Scientist: How does a binder grip a site where greasy side chains sit beside charged ones and exposed backbone? That is the problem posed by this bacterial type II toxin-antitoxin system RelE/ParE family toxin.

The target is: MPLNYLKSYDRLFRKLTSPQQENAVKAIDALIEFINTGKKPQGLGLKKVRSDYWEIRLSVKNRIIFEFKSDIINFAFVGSHNEVKKFLKGKD

The starting nanobody is: QLQLVESGGGLVQAGGSLRLSCTASGSTGLMGWFRQGPGKEREFVAVIILDWDYIYYVDSVKGRFTISRDNAKNTLYLQMNSLKSEDTAVYYCAARRSVSSDKMYWGKGTRVTVSS

In silico complex, binder last:
């Protein structure tokens, strides 16, 4: 599965604290393990949020958003619930 | 409840081929094959994620095994070629109702024995 990190994700990732950055890497690793084995790790929180957009859980307050399109995972956003809602409104 | 019924297991000589089938009683978003050899833990073999048209194999079976699905029949297949003695195991079908579902359903298994 090809992974792509969009500039929007990279910019937001750099604003995260070091522990949050570590958790984001772990959450993405958990997603890849799930995709490659079908075994869902606890706390992944994978769900569809729009036609081509999905989320996984980074923490209680924060989510990682990716687009799945044309057999590529594009990591597009990381942030709070409110920030995610604003981001997704632009994708309708 | 989702029910999964495997078939196609049997005894085969090394180098031979078998085709396993797994029929689901309802719709699925993810299906896969796992196996448990004698005295071993259950291990991943192959997965198909239907919403994403994604297929992945464990390295030890790449190029020898092919996973496929007939969506109209809710049936998953595993074509096993160039079988080796280490492929001897009970093969389990597994599925989720959707890629987001928390519950994984399992079949009862079908035995594959590869003789030298």

Colleague: Every structure and outcome here comes from a model and remains unverified by measurement. Numbering runs sequentially along each chain, without an antibody scheme. Each step edits the reference, meaning the best binder so far.

Scientist: Does I49K raise, lower or preserve binding?

Colleague: It is predicted to lower it. Binder Ile49 rests against target Ile35, whereas the lysine variant finds no reliable placement. A charge probably suits that hydrophobic contact poorly.

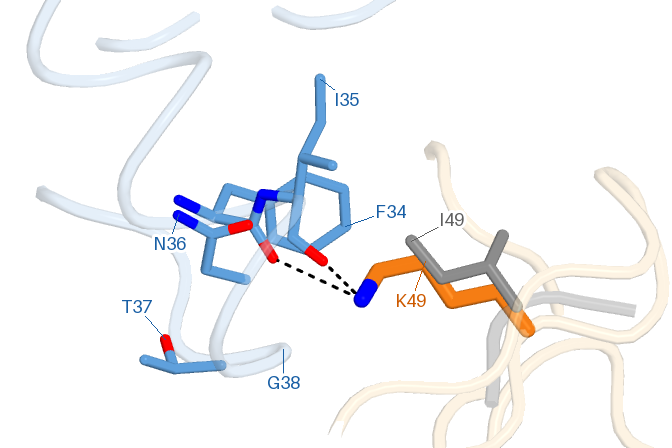
I49K near target Phe34 and Ile35, with the old side chain gray, the new one orange and target residues blue. Each close-up shows one of several predicted models, with close polar atoms joined by dashes; only those that persist from model to model count as bonds in the text.

Scientist: Is V47K expected to keep, gain or lose binding?

Colleague: Likely to lose a great deal. Binder Val47 lies against target Asn36 on a helix, and with lysine the complex becomes uncertain. There may be no room for a long, charged side chain.

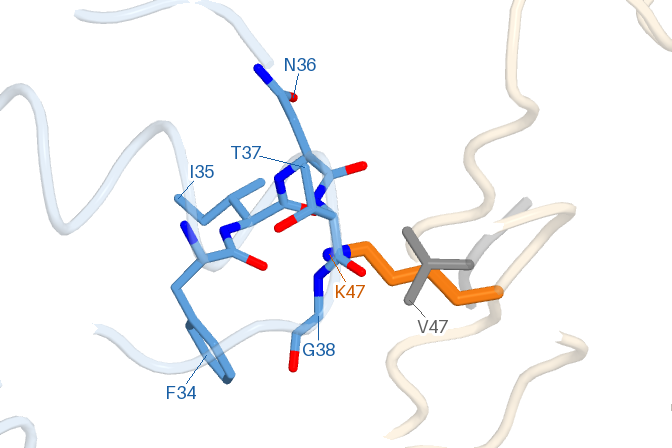
V47K beside target Asn36 and Thr37.

Scientist: Rate R96Q for binding.

Colleague: Harmful, most likely. Binder Arg96 touches target Phe34 and hydrogen-bonds to the backbone of target Gly38. Glutamine yields no dependable structure, perhaps for want of reach or charge.

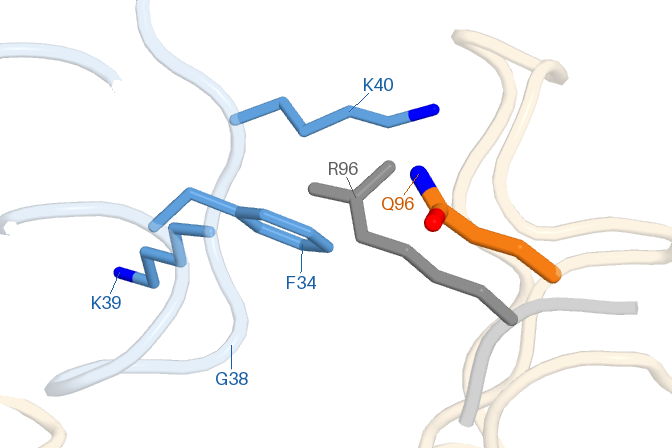
R96Q near target Phe34 and Gly38.

Scientist: Would you expect R96N to help engagement?

Colleague: No, it should hinder it. Asparagine also leaves the binder's placement unresolved. Apparently neither neutral amide can replace arginine against target Phe34 and Gly38.

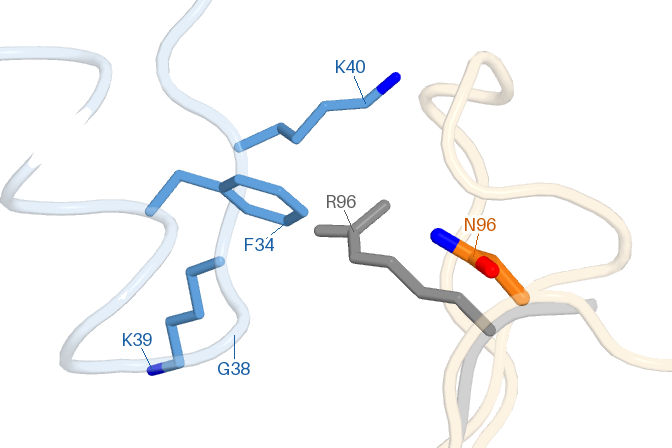
R96N near target Phe34 and Gly38.

Scientist: What do W52F and S101D together do to binding?

Colleague: They roughly preserve it in the model, so the reference stays. Binder Phe52 keeps tryptophan's contacts with target Ile35, Trp54 and Phe68 but loses Phe66. Binder Asp101 makes a backbone hydrogen bond to target Lys40, which serine only grazes. Losses and gains may cancel.

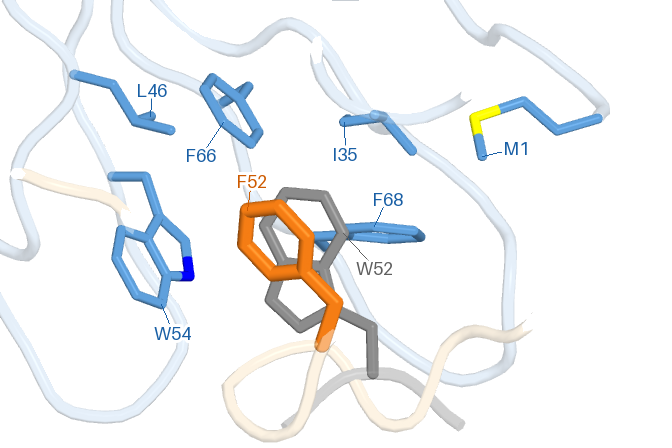
W52F among target Ile35, Trp54, Phe66 and Phe68.

Scientist: Should S100Y keep, gain or lose binding?

Colleague: Likely to lose it. Binder Ser100 hydrogen-bonds through its backbone to target Lys40, while the tyrosine variant has no settled placement. The ring may be too bulky for so close an approach.

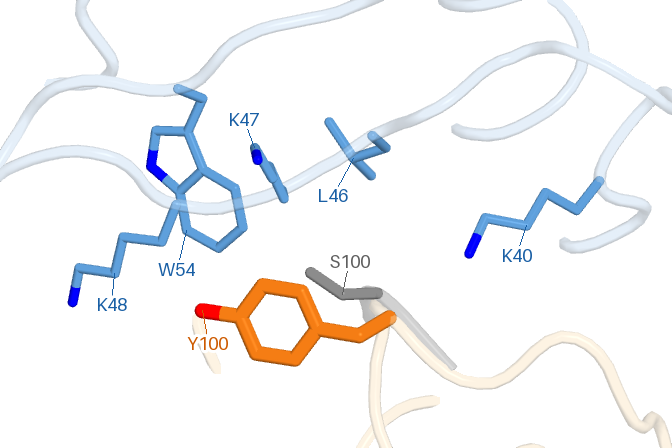
S100Y near target Lys40 and Leu46.

Scientist: How do you rate W52M with Y56T?

Colleague: Beneficial, most likely, and both enter the reference. Binder Met52 retains target Ile35, Trp54, Phe66 and Phe68, and binder Thr56 still touches target Asn36. Between them, binder Tyr54 trades its hydrogen bond to target Asn36 for contacts with Phe68 and Asp71. Slimmer side chains may let this stretch settle differently, though neither edit can take sole credit.

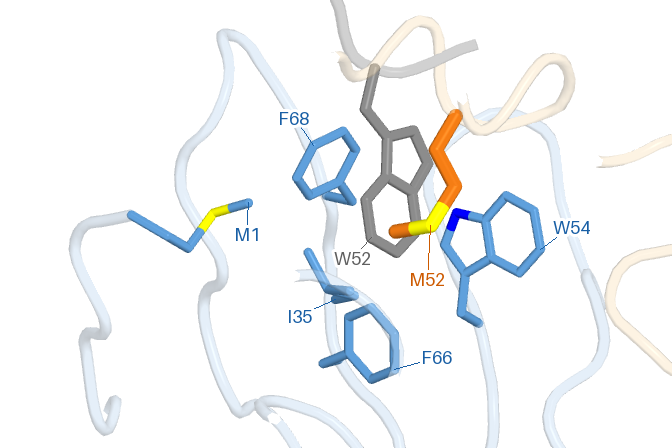
W52M among target Ile35, Trp54, Phe66 and Phe68.

Scientist: Would Y54Q help the binder engage?

Colleague: Yes, it should help, and it joins the reference. Binder Gln54 gives up tyrosine's contacts with target Met1 and Phe68, keeps Ile35, and hydrogen-bonds to Asp71, which the ring merely touches. The amide seems a better partner for that carboxylate. Elsewhere, binder Leu30, Val47 and Ile49 gain packing.

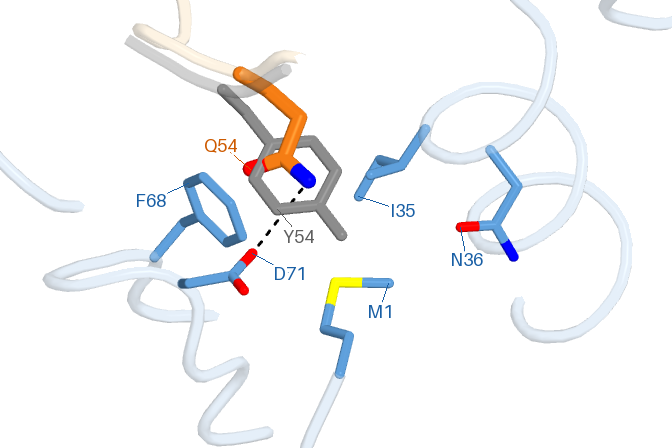
Y54Q near target Ile35, Phe68 and Asp71.

Scientist: Does D51G raise, lower or preserve binding?

Colleague: It lowers predicted binding. Binder Asp51 only brushes target Trp54, and glycine brushes target Lys48 and Trp54, but binder Gln54 loses its bond to target Asp71. Aspartate may help shape the binder's loop.

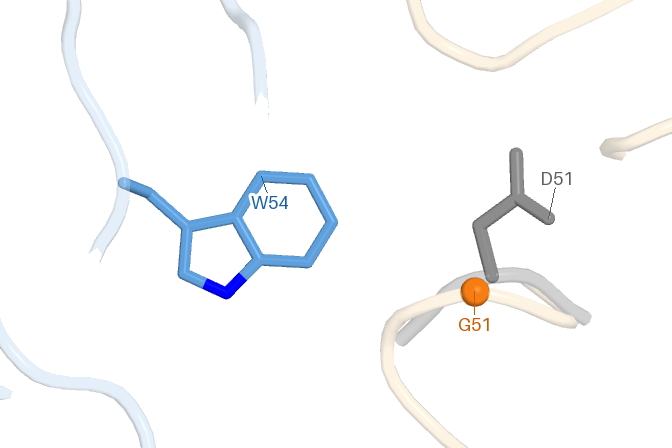
D51G beside target Trp54.

Scientist: And is D51A expected to keep, gain or lose binding?

Colleague: Likely to lose it heavily, with no trustworthy complex emerging. Aspartate's faint contact with target Trp54 cannot explain that, though a role in loop shape would fit both replacements.

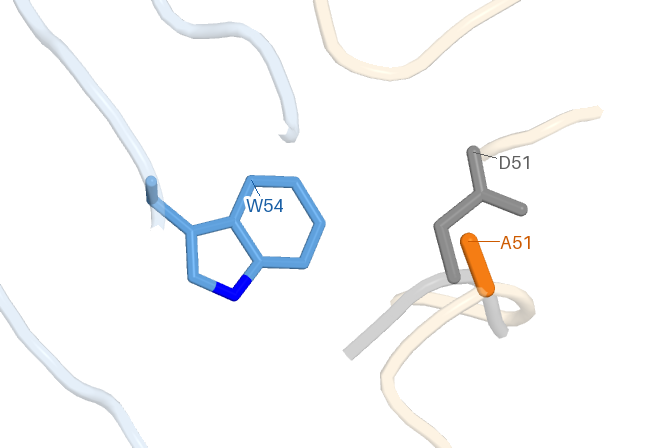
D51A laid onto the earlier design's pose, beside target Trp54.

Scientist: Rate D102W as an edit.

Colleague: Very harmful, most likely. Binder Asp102 forms a salt bridge with target Lys40. Tryptophan is large and uncharged, which plausibly explains why the variant cannot be placed reliably.

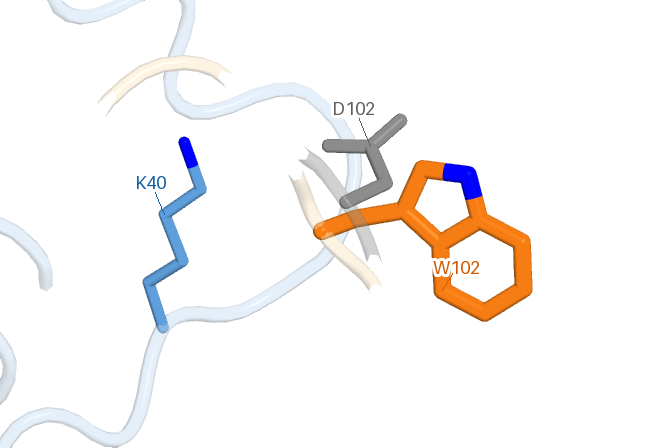
D102W beside target Lys40.

Scientist: Would you expect L30T with Q54Y to help?

Colleague: No, the pair should hinder engagement severely. Binder Leu30 leans on target Phe34 and Gly38, while threonine scarcely reaches Phe34. Binder Tyr54 regains target Met1 and Phe68 but forfeits the bond to Asp71, and binder Thr56 and Ser100 lose bonds to the target's backbone. Tyrosine alone already compares poorly with glutamine, but each edit's share here is unknown.

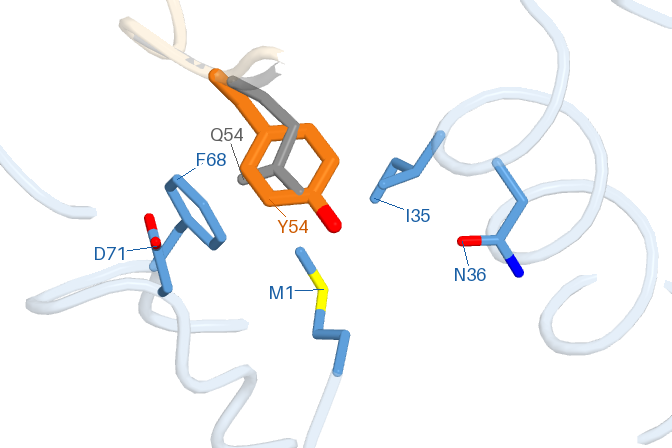
Q54Y near target Met1, Phe68 and Asp71.

Scientist: What does T56Y do to binding?

Colleague: It is predicted to lower it sharply. Binder Thr56 now hydrogen-bonds to the backbone of target Ile35 and touches Asn36, and tyrosine leaves no convincing complex. The starting design accommodates tyrosine here, so its fit probably depends on the neighbours at binder positions 52 and 54.

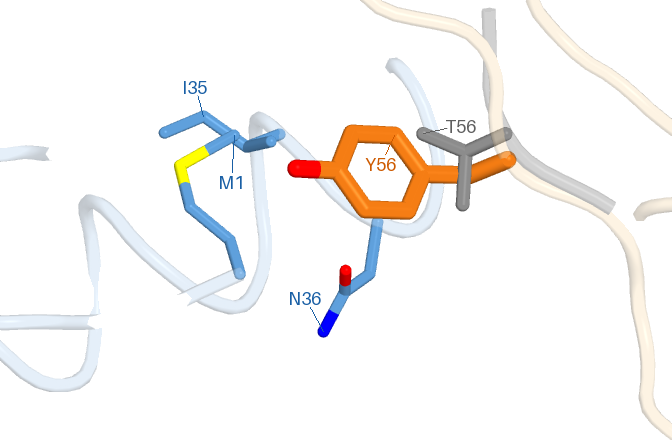
T56Y near target Ile35 and Asn36.

Scientist: Should T56N keep, gain or lose binding?

Colleague: Likely to gain, and this becomes the reference. Binder Asn56 keeps the bond to target Ile35's backbone and the contact with Asn36, while binder Phe44 loses its own contact with that asparagine. The amide may offer better geometry, but the contacts do not explain the gain.

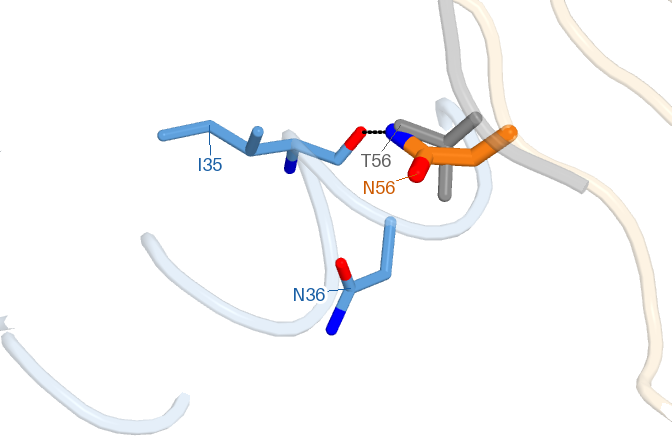
T56N near target Ile35 and Asn36.

Scientist: How does M104Y rate?

Colleague: Strongly harmful, most likely. Binder Met104 hardly meets target Gly38, whereas tyrosine packs there and bonds to its backbone. Binder Asp102 loses contact with target Gln42, hinting at a displaced loop, though that scarcely accounts for so large a drop. An added hydrogen bond need not improve a design.

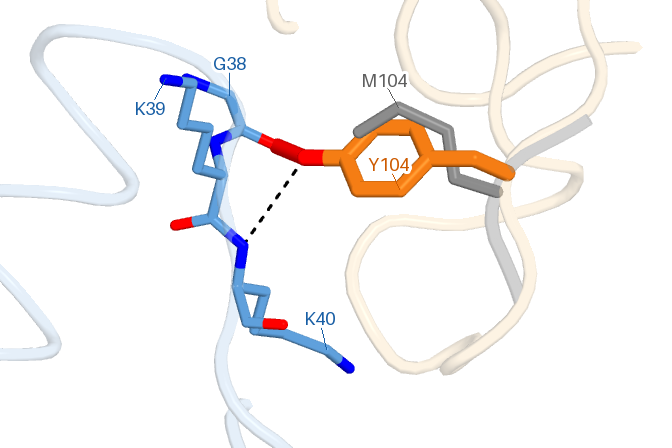
M104Y near target Gly38, Lys39 and Lys40.

Scientist: Would D53N help engagement?

Colleague: No, predicted engagement seems unaffected, and the reference stands. Either residue at binder position 53 only skims target Asp71, so the charge probably matters little.

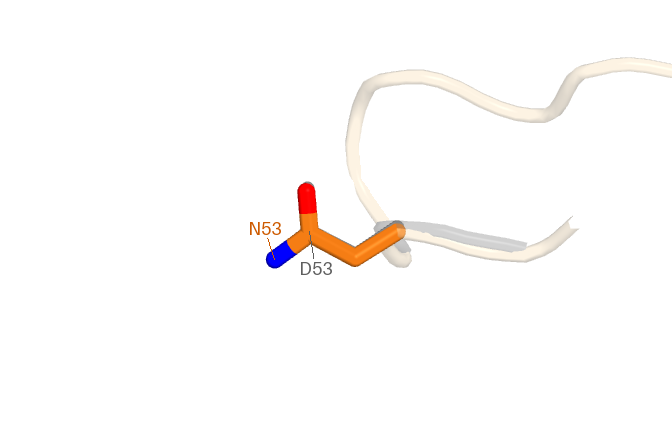
D53N, with no target residue close enough to be drawn.

Scientist: Does I49V raise, lower or preserve binding?

Colleague: The model lowers it. Binder Ile49 now spans target Phe34 and Ile35, while valine reaches only Ile35. Binder Asn56 also shifts its bond from the backbone of target Ile35 to that of Asn36. Taken with lysine, this suggests a need for both hydrophobicity and reach.

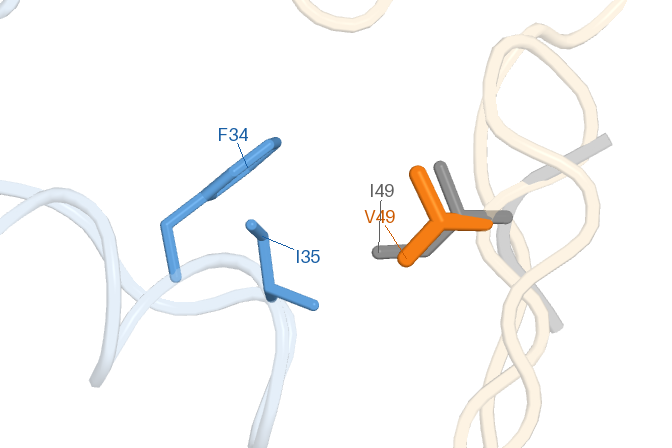
I49V beside target Phe34 and Ile35.

Scientist: Is R96G with S101D expected to keep, gain or lose binding?

Colleague: Likely to lose it. Binder Arg96 bonds to target Gly38's backbone and lies against Lys40 despite their like charges, whereas glycine makes no lasting contact. Binder position 101 keeps its backbone bond to target Lys40, but binder Ser100 loses its own, and binder Asp102 loses its salt bridge. The earlier arginine replacements point toward R96G, without isolating it.

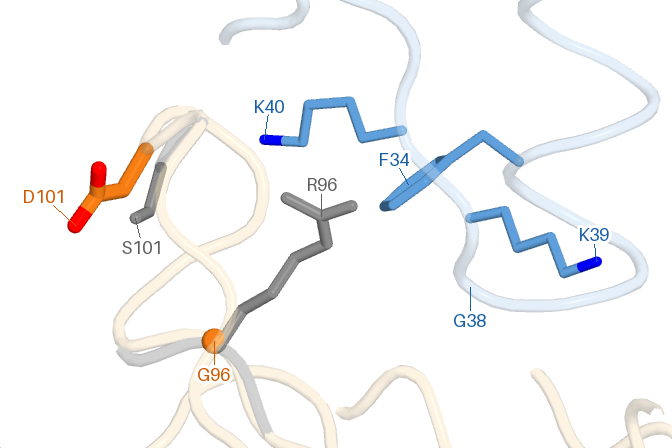
R96G and S101D near target Gly38 and Lys40.

Scientist: Rate S100V for binding.

Colleague: Very harmful, most likely. Binder Ser100 hydrogen-bonds to target Lys40 and the backbone of Leu46, while valine only grazes them, and binder Asp102 loses its salt bridge. With the tyrosine result, this suggests that a small polar residue seats the loop.

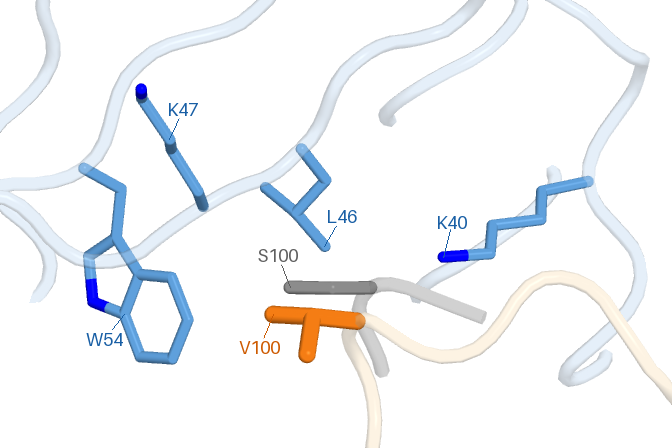
S100V near target Lys40, Leu46 and Lys47.

Scientist: Which design comes out best overall?

Colleague: The one carrying W52M, Y54Q and Y56N relative to the start. It is predicted to be far better than the starting design, and its interface is modelled with confidence.

Its sequence is: QLQLVESGGGLVQAGGSLRLSCTASGSTGLMGWFRQGPGKEREFVAVIILDMDQINYVDSVKGRFTISRDNAKNTLYLQMNSLKSEDTAVYYCAARRSVSSDKMYWGKGTRVTVSS

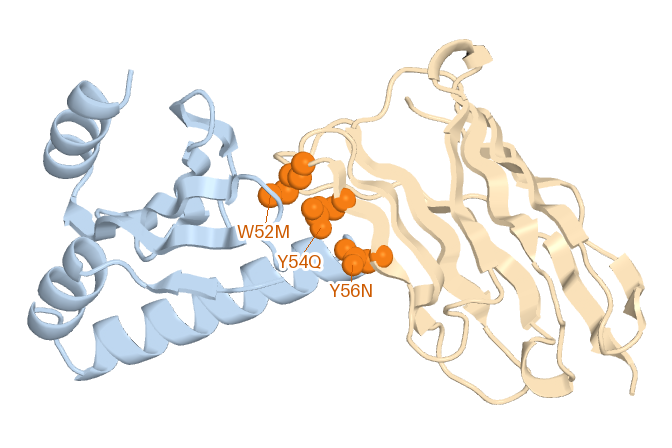
The whole final complex, with the target pale blue, the binder pale orange and side chains that differ from the start as orange spheres.

Scientist: So what does this target want from a binder?

Colleague: The predictions favor hydrophobic cover for target Phe34, Ile35, Trp54 and Phe68, supplied by binder Leu30, Ile49, Met52 and Val99, with compact Val47 alongside. At the edge of that patch they favor amides, with binder Gln54 bonding to target Asp71 and binder Asn56 to the backbone of target Ile35.

Around target Lys40, they favor backbone hydrogen bonds from binder residues 99 to 101, a small serine at 100 and an acidic partner at 102. Binder Arg96 supplies the long reach to target Gly38's backbone.

On the binder, they disfavor lysine at 47 or 49, shorter side chains at 49 or 96, valine at 100, and large aromatics introduced at 56, 100, 102 or 104. They also favor keeping binder Asp51, even though it hardly touches the target.